# Reading a small binder against DivK, one mutation at a time

How does a small protein hold on to a surface that is greasy in the middle and acidic around the edges? DivK, a bacterial response regulator that helps control the cell cycle, offers that kind of surface. Leucines, methionines and a valine want nonpolar company, while nearby aspartates and glutamates want positive charge or a hydrogen-bonding partner. A binder has to serve both without putting the wrong chemistry in the wrong place. Every structure and every outcome below is a computed prediction; nothing has been measured.

The target, DivK: MKKILVAEDDELNRMVIKEMLALIVPNVNIEIVDNGLEAYLKLKENSYDLILTDIDMPKLDGRELLKKVKGELHLNIPIICVTAFAVTGDKERLLLEGFDDYLSKPIDMNKLGEVIRKFLGENID

The starting binder, 75 residues: DDDDDDDGGGGESKRKRIRRLRRDIKYLRKQLQMTERRYKNEKDKKQKRLAGKLIQRLKKMIPKFIRALIRVLRQ

The predicted pose of the binder on its target:
Amino acid sequence: MKKILVAEDDELNRMVIKEMLALIVPNVNIEIVDNGLEAYLKLKENSYDLILTDIDMPKLDGRELLKKVKGELHLNIPIICVTAFAVTGDKERLLLEGFDDYLSKPIDMNKLGEVIRKFLGENID
Amino acid sequence: DDDDDDDGGGGESKRKRIRRLRRDIKYLRKQLQMTERRYKNEKDKKQKRLAGKLIQRLKKMIPKFIRALIRVLRQ
């Protein structure tokens, strides 16, 4: 069974993405944490197939989390950046930093589904 | 409907909660508007059904946030 880790510090954003994921991937295990440090600790002890992370988070931000996943933990797990930044240069910069893809806020459920299928496979729903 | 938990603090905490609730309601309404437009124009039966379900979930969330805002404003 596939597992997705979501790191998002805003309570409303956690509620909305939880509802969207329950609709588009009801058979995927979804674990949601509210900061990057908790996400990092979960990744040290558990296996996940996809990571969705906000950039701006307390305790450990999304860029620091990316560095820990790729550089410290050496995990080959796709990491998708969820961000309020809509400027094209920011998107390209995030991909160059090592994020595997990007979702802008407010999250579009169809785009979320497309990203999940891209990294977890077309039969995930 | 009084199921919302209200742990509000003093004056500054109250103003912070009001700003957050107003921001949250605006965000949810934007999500609802986007999803309703998607539903209206969507030709794929599965995607239309999923959009419809999200619309219903958002419509249930928005009144809860409005009621929470009203409670804070009455403090």
């Amino acid at each position: 069974m596939k597992k997705i880790l979501v790191a998002e510090d805003d309570e409303l954003n956690r509620m909305v993405i939880k509802e969207m994921l329950a609709l588009i991937v009801p058979n995927v295990n979804i674990e949601i944490v509210d900061n990057g440090l908790e996400a990092y600790l979960k990744l040290k002890e558990n296996s996940y197939d996809l990571i969705l992370t906000d950039i701006d988070m307390p305790k450990l931000d999304g860029r620091e989390l990316l560095k820990k996943v790729k550089g410290e933990l050496h995990l080959n797990i796709p990491i998708i950046c969820v961000t309020a930044f809509a400027v094209t240069g920011d998107k390209e910069r995030l991909l160059l930093e090592g994020f595997d893809d990007y979702l802008s806020k407010p999250i579009d459920m169809n785009k979320l589904g497309e990203v999940i299928r891209k990294f977890l496979g077309e039969n995930i729903d | 409907d009084d199921d919302d938990d209200d742990d509000g603090g003093g004056g500054e905490s109250k103003r912070k909660r009001i700003r957050r609730l107003r921001r949250d309601i605006k965000y949810l309404r934007k999500q609802l508007q986007m999803t309703e437009r998607r539903y209206k124009n969507e030709k794929d039966k599965k995607q239309k059904r999923l959009a419809g379900k999200l619309i219903q979930r958002l419509k249930k969330m928005i009144p809860k946030f409005i009621r929470a805002l009203i409670r804070v404003l009455r403090q």

The target site combines a helix carrying L12, N13, M15, V16, E19, M20 and L23 with a loop, P106 to D108, that leads into a second helix starting at M109 and N110. The binder is a flexible acidic tail followed by two helices joined by a loop. In the starting model, binder helix 1 lays Y27, L28, K30, Q31 and M34 along target L12 and P106, and R38 forms a salt bridge with target D108. Binder helix 2 brings L50, K53 and L54 to target L23, R57 to target E19, and M61 and F65 to target M15. Each mutant below is compared with the current lead, which at first is this starting design.

1. Would you expect L54F, in the middle of binder helix 2, to help this binder engage the target? Yes, it is predicted to help, and the mutant becomes the current lead. The original L54 sits against target M20, L23 and M109. F54 keeps all three and also reaches the target's E19. A plausible reason is size: the larger aromatic ring covers more of a nonpolar patch. F54 is carried forward.

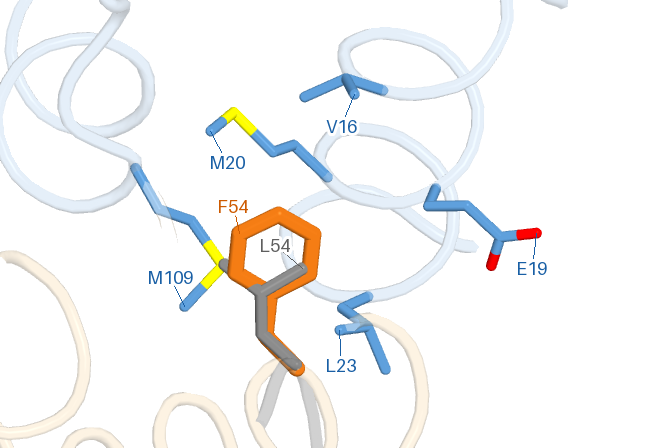
Close-up of L54F, with the old side chain gray, the new one orange and target residues V16, E19, M20, L23 and M109 blue. These views use one predicted model apiece and draw its polar contacts as dashes; the text counts only contacts that most of the models share.

2. What would you expect if D1I were applied to the very start of the binder's tail? Expect roughly unchanged binding, according to the model, so the lead stays as it is. D1 has no lasting contact with the target, and I1 only grazes target E11. A nonpolar side chain probably gains little from brushing an acidic residue at the rim.

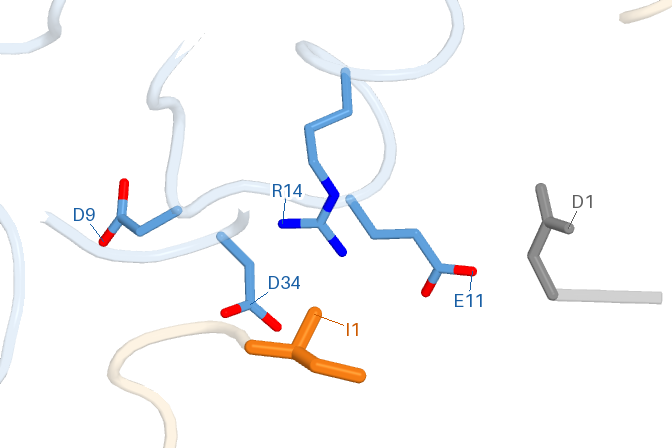
Close-up of D1I, with the old binder laid onto the new pose and target residues D9, E11, R14 and D34 drawn.

3. Would the mutant D24E + Y27H + K30F, all on binder helix 1, outcompete the current lead? No, it is predicted to lose by a wide margin, and all three mutations are dropped. In the lead, D24 touches target L12 although it sits near the like-charged D10. Y27 lies against target L12, V16 and P106, and K30 rests on P106. The mutant's binding pose is too uncertain to read new contacts from. Exchanging tyrosine for the smaller, more polar histidine may cost nonpolar contact, but with three changes at once the blame can't be assigned.

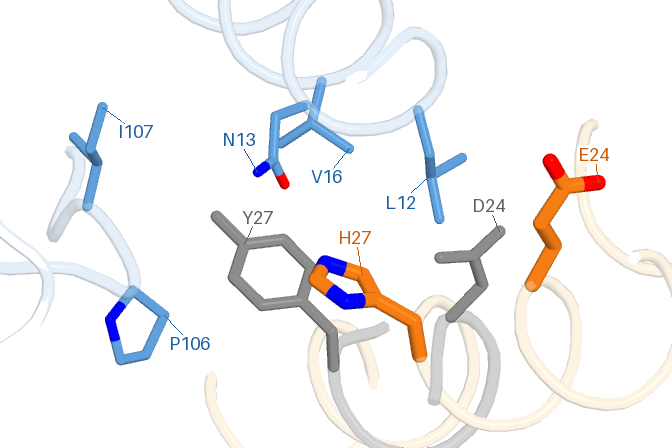
Close-up of Y27H and D24E, with target residues L12, N13, V16, P106 and I107 drawn.

4. Would you expect L28K, on the same binder helix, to help the binder engage the target? No, it is predicted to hinder engagement severely, and L28 stays. This is a single mutation, so the loss belongs to this position. L28 presses against target L12, leucine to leucine. The model doesn't settle on a dependable pose for K28, but a likely reason is plain: lysine brings a positive charge to a spot where the target offers a nonpolar side chain.

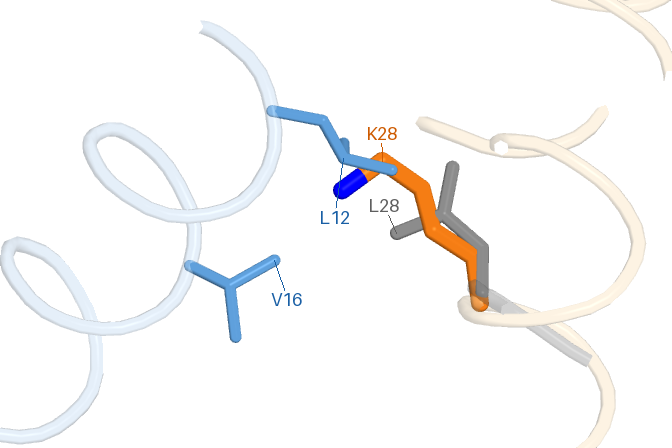
Close-up of L28K, with the mutant laid onto the earlier design's pose and target residues L12 and V16 drawn.

5. What would you expect if Q31M were applied, one helical turn further along? Expect roughly unchanged binding, by prediction, so Q31 remains in the lead. Q31 touches target V16, and its side chain hydrogen-bonds to the backbone of target I107. M31 gives up that hydrogen bond, keeps V16 and adds target M20. Elsewhere, binder Y27 loses V16 and binder M34 loses D108. The likely reading is a trade, with polar contact exchanged for nonpolar contact at little net gain.

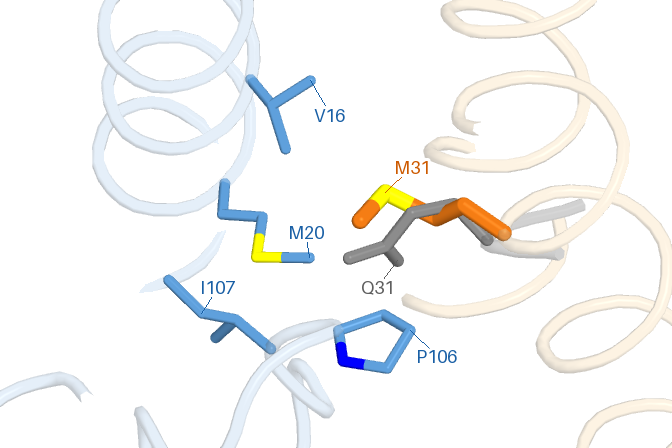
Close-up of Q31M, with target residues V16, M20, P106 and I107 drawn.

6. Would the mutant Q31N + L50F + F65L, which spans both binder helices, outcompete the current lead? No, plausibly it would lose, and the predicted drop is large. None of the three is kept. In the lead, Q31 has the V16 and I107 contacts just described, L50 lies on target L23, and F65 covers target L12 and M15. The mutant's pose can't be trusted, so its contacts say nothing useful. Asparagine is shorter than glutamine and leucine lacks phenylalanine's ring, so lost reach is possible, but the three effects can't be separated here.

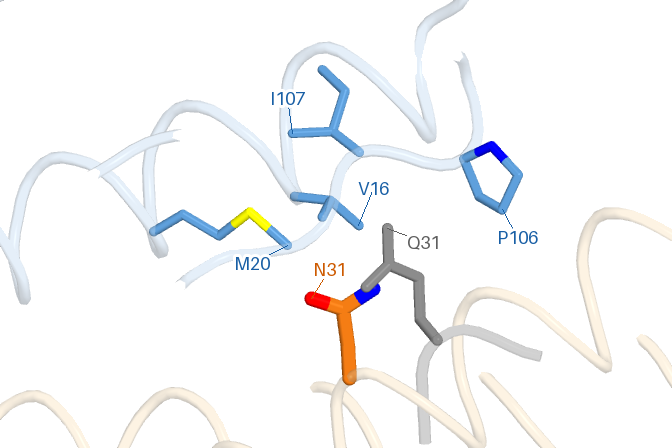
Close-up of Q31N, with target residues V16, M20, P106 and I107 drawn.

7. Would you expect Q47M + A51S + M61L, all on binder helix 2, to help the binder engage the target? No, engagement seems unaffected in the model, and the lead is unchanged. Q47 only skims target N110, while M47 settles against it more fully. S51 remains at the margin, near target M109 and N110, much as A51 was near M109. L61 keeps M61's contact with target M15. The last swap exchanges one nonpolar side chain for another, which probably explains why that contact survives.

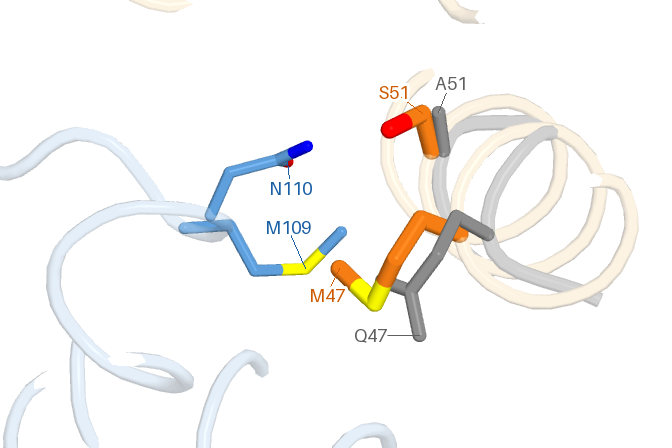
Close-up of Q47M and A51S, with target residues M109 and N110 drawn.

8. What would you expect if R38N were applied near the end of binder helix 1? Expect stronger binding, by prediction; this mutant becomes the current lead. R38 forms a salt bridge with target D108 and also lies against target M109 and N110. N38 replaces all of that with a hydrogen bond to D108, and binder Y27 loses V16. On a count of contacts this looks like a step down, so the contacts don't explain the gain. They do suggest that a short, neutral polar side chain can satisfy D108 without a full charge. N38 joins F54 in the lead.

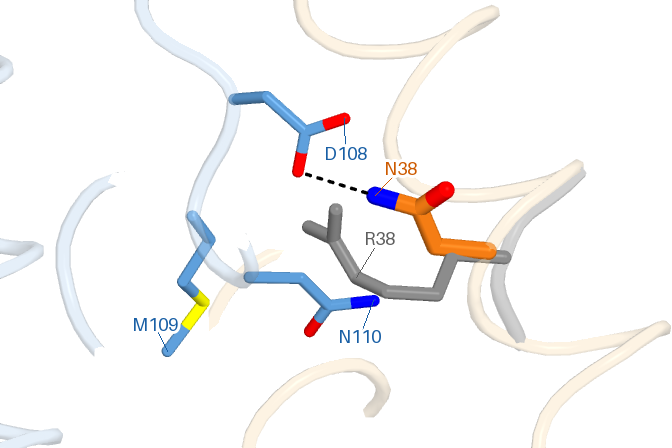
Close-up of R38N, with target residues D108, M109 and N110 drawn.

9. Would the K53Q mutant, changed on binder helix 2, outcompete the current lead? Plausibly not; the two look evenly matched in the prediction, and K53 stays. K53 lies along target L23, and Q53 does the same. Since the partner is nonpolar, the lysine's charge has no obvious role there, which may be why losing it matters so little.

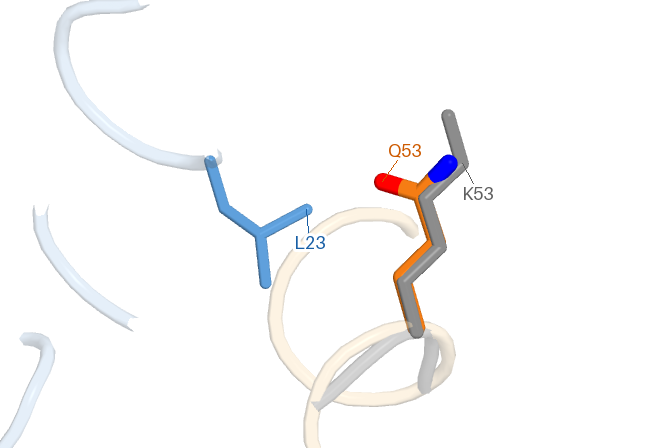
Close-up of K53Q, with target residue L23 drawn.

10. Would you expect E42L + F54Y + F65E, one in the binder's loop and two on helix 2, to help it engage the target? No, this mutant is predicted to hinder engagement badly, and the lead keeps all three original residues. L42 grazes target N110 just as E42 did. Y54 holds target M20, L23 and M109 but loses E19. F65 covers target L12, whereas E65 has no lasting contact at all. A negative charge in place of an aromatic ring is a natural suspect beside a leucine, though the model doesn't isolate it from the other two changes.

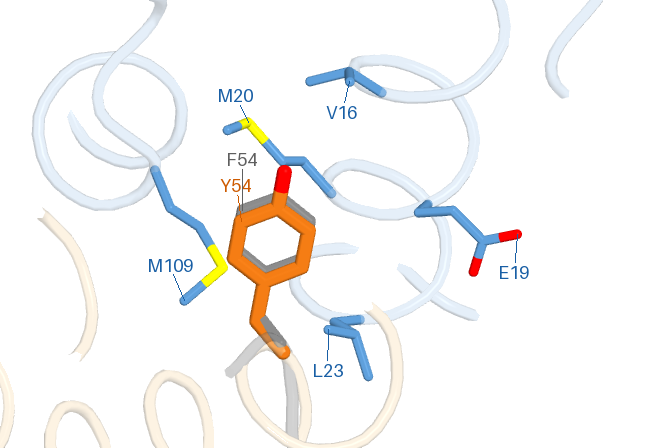
Close-up of F54Y, with target residues V16, E19, M20, L23 and M109 drawn.

11. What would you expect if R17Q were applied early in binder helix 1? Expect roughly unchanged binding, the model says, and R17 stays. Neither R17 nor Q17 has a lasting contact with the target. Removing a positive charge here probably matters little because nothing on the target is near enough to use it.

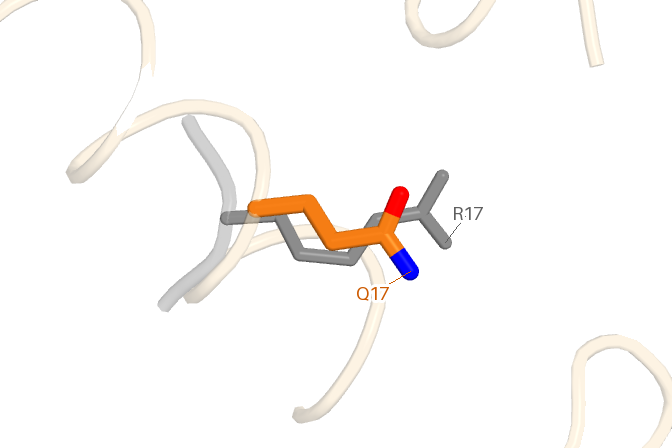
Close-up of R17Q, where no target residue is close enough to be drawn.

12. Would the D44S mutant, changed in the loop between the binder's helices, outcompete the current lead? Plausibly not; they look evenly matched by prediction, and D44 is retained. Neither D44 nor S44 meets the target. A neighbor does change: binder K46 loses its salt bridge with target D125. The ranking holds anyway, which hints that this outlying charge pair contributes little.

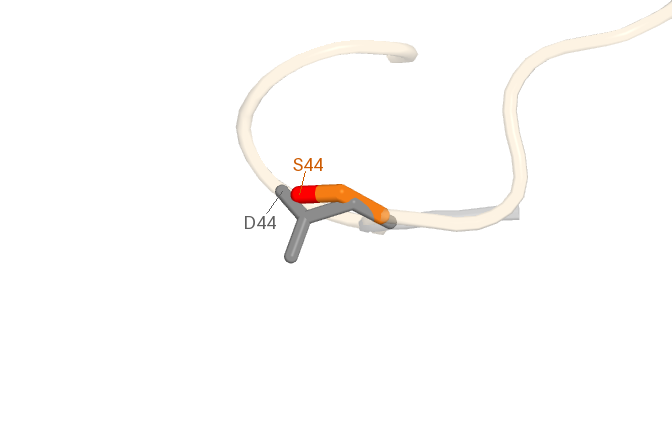
Close-up of D44S, where no target residue is close enough to be drawn.

13. Would you expect D24E + M34I + L50F, two on binder helix 1 and one on helix 2, to help the binder engage the target? No, the prediction is that it hinders engagement strongly, and none of the three is adopted. Yet the local contacts mostly survive. E24 still touches target L12 near D10, I34 still meets P106 and D108, and F50 keeps L23 while adding I24. The visible loss is elsewhere, in the salt bridge between binder R23 and target D10. That seems a thin explanation for so large a drop, and the trio alone can't show which change matters.

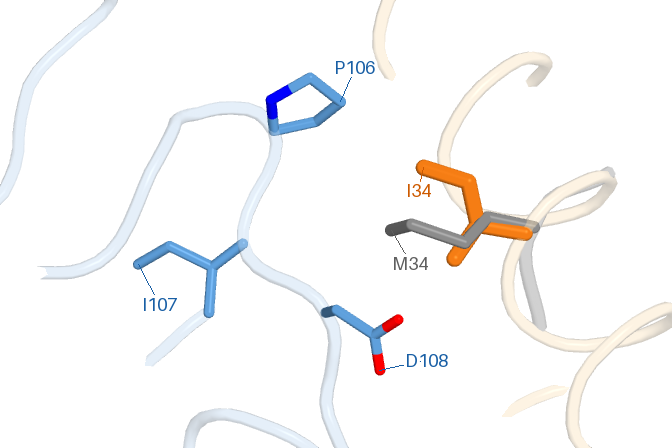
Close-up of M34I, with target residues P106, I107 and D108 drawn.

14. What would you expect if D2E were applied to the binder's tail? Expect roughly unchanged binding in the model, with D2 left in place. Neither side chain has a lasting target contact. Aspartate and glutamate carry the same charge and differ only in length, so a flat result is unsurprising.

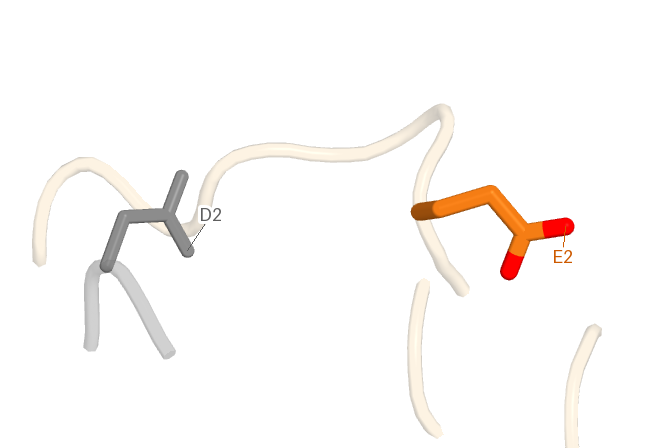
Close-up of D2E, with the old binder laid onto the new pose and no target residue close enough to be drawn.

15. Would the L50Q mutant, changed on binder helix 2, outcompete the current lead? Plausibly not; the prediction has them evenly matched, and L50 stays. L50 rests on target L23. Q50 keeps that contact, and its side chain adds a hydrogen bond to L23's backbone. The new polar contact may simply offset what is lost in replacing a nonpolar side chain with a polar one.

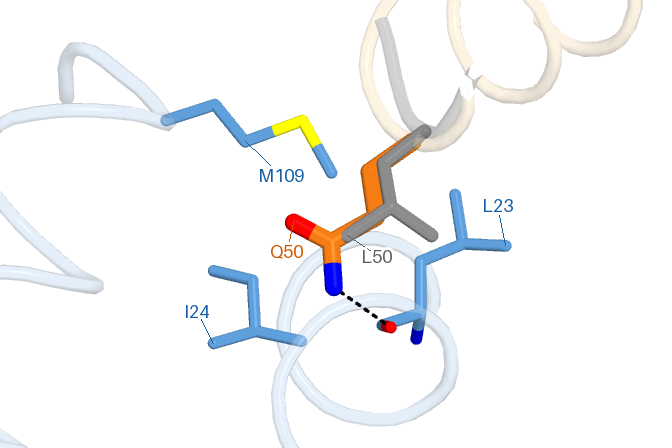
Close-up of L50Q, with target residues L23, I24 and M109 drawn.

16. Would you expect L50F, now on its own, to help the binder engage the target? No, it is predicted to hinder engagement, though less drastically than the two groups that contained it. L50 is kept. F50 still meets target L23 and adds I24 and M109, so it gains contacts and yet ranks worse. The contacts don't reveal the cost; the ring's extra bulk may fit poorly here. This mutation could account for part of the earlier group losses, but probably not all.

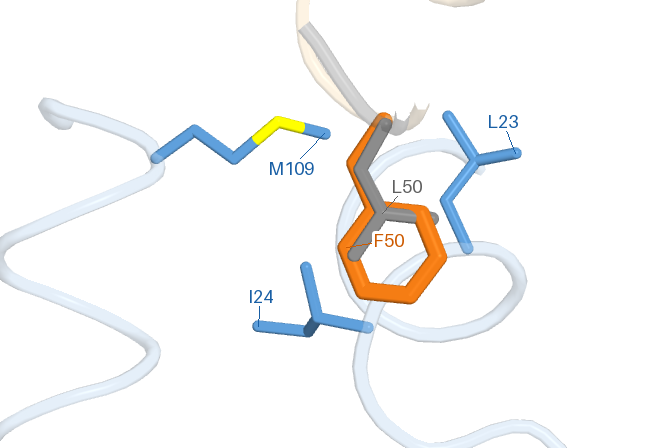
Close-up of L50F, with target residues L23, I24 and M109 drawn.

17. What would you expect if Y27Q + K46H + P63R were applied, one on binder helix 1 and two on helix 2? Expect stronger binding, by prediction; the mutant becomes the current lead, carrying all three changes. Y27 touches target L12 and P106 and hydrogen-bonds to target N13. Q27 gives up P106 but keeps L12 and the N13 bond, perhaps because its polar end suits asparagine. H46 loses the salt bridge with target D125, and position 63 has no lasting contact before or after. Nearby, binder Q31 leaves P106, and M61 shifts from target M15 to E19. Which of the three mutations brings the gain remains unknown.

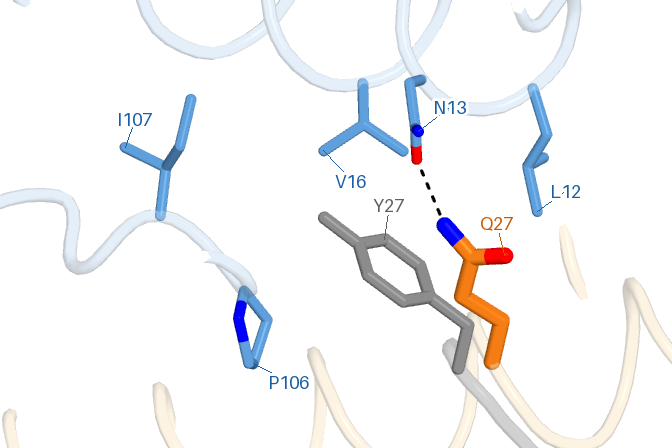
Close-up of Y27Q, with target residues L12, N13, V16, P106 and I107 drawn.

18. Would the mutant K30I + Q47N + K53Q, spread over both binder helices, outcompete the current lead? Plausibly not; they look evenly matched in the model, and the lead stands. I30 only brushes target P106, where K30 lies against it more firmly. N47 loses Q47's faint touches on target N110 and R117, perhaps because it is shorter. Q53 again holds target L23, as it did alone.

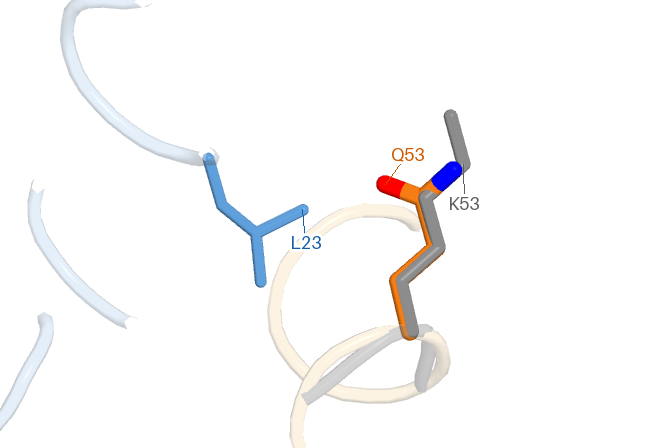
Close-up of K53Q, with target residue L23 drawn.

19. Would you expect A51D, on binder helix 2, to help the binder engage the target? No, engagement seems unaffected by prediction, and A51 stays. A51 just reaches target M109; D51 makes similarly light contact with M109 and N110, while binder L50 picks up I24. The new negative charge probably matters little because the position sits at the edge of the contact area.

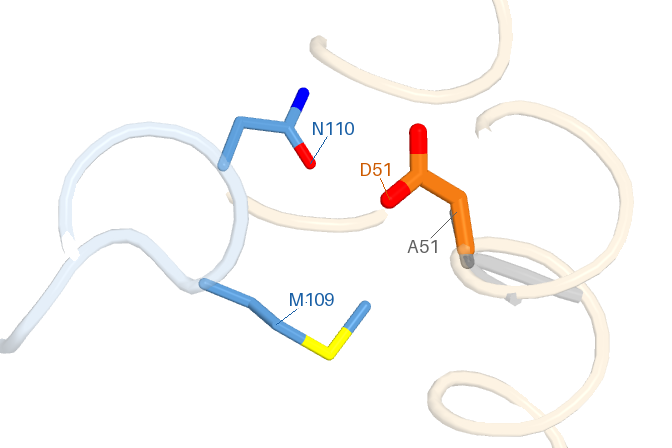
Close-up of A51D, with target residues M109 and N110 drawn.

The best design overall is therefore the mutant from paragraph 17. It differs from the start by L54F, R38N, Y27Q, K46H and P63R, and it is predicted to bind far better than the starting design.

The final binder: DDDDDDDGGGGESKRKRIRRLRRDIKQLRKQLQMTERNYKNEKDKHQKRLAGKFIQRLKKMIRKFIRALIRVLRQ

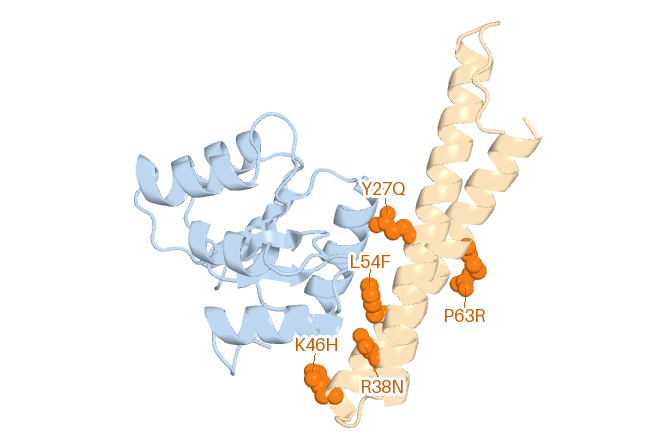
The whole final complex, with the target pale blue, the binder pale orange and the side chains that differ from the start shown as orange spheres.

So what does this target want from a binder? The predictions favor a nonpolar core with polar contacts placed around it. The clearest demand is at binder position 28, where leucine meets target L12 and lysine alone is predicted to be very costly. At position 54, phenylalanine is favored over leucine against target M20, L23 and M109. Tyrosine there was seen only within a losing group, so it remains unjudged.

More bulk is not always better. Position 50, also facing target L23, accepts leucine or glutamine about equally, but phenylalanine is predicted to hurt. Position 53 beside it tolerates lysine or glutamine. Phenylalanine at 65 covers target L12 and M15 in the final model; leucine and glutamate appeared there only in groups that lost badly, so keeping the ring is the cautious choice rather than a proven need.

For the polar contacts, asparagine at 38 is favored over arginine opposite target D108, a reminder that a salt bridge isn't automatically the better partner for an acid. Glutamine at 27 can serve both target L12 and N13, though its benefit was never separated from K46H and P63R. At 31, glutamine and methionine look equivalent. R57, never mutated, pairs with target E19 and is sensible to keep.

What the predictions warn against is a charge pressed onto target L12, a ring at position 50, and large bundles of changes across the core. Binder positions 1, 2, 17, 44 and 51 look tolerant, which makes them reasonable places to adjust other properties, but unlikely places to find tighter predicted binding.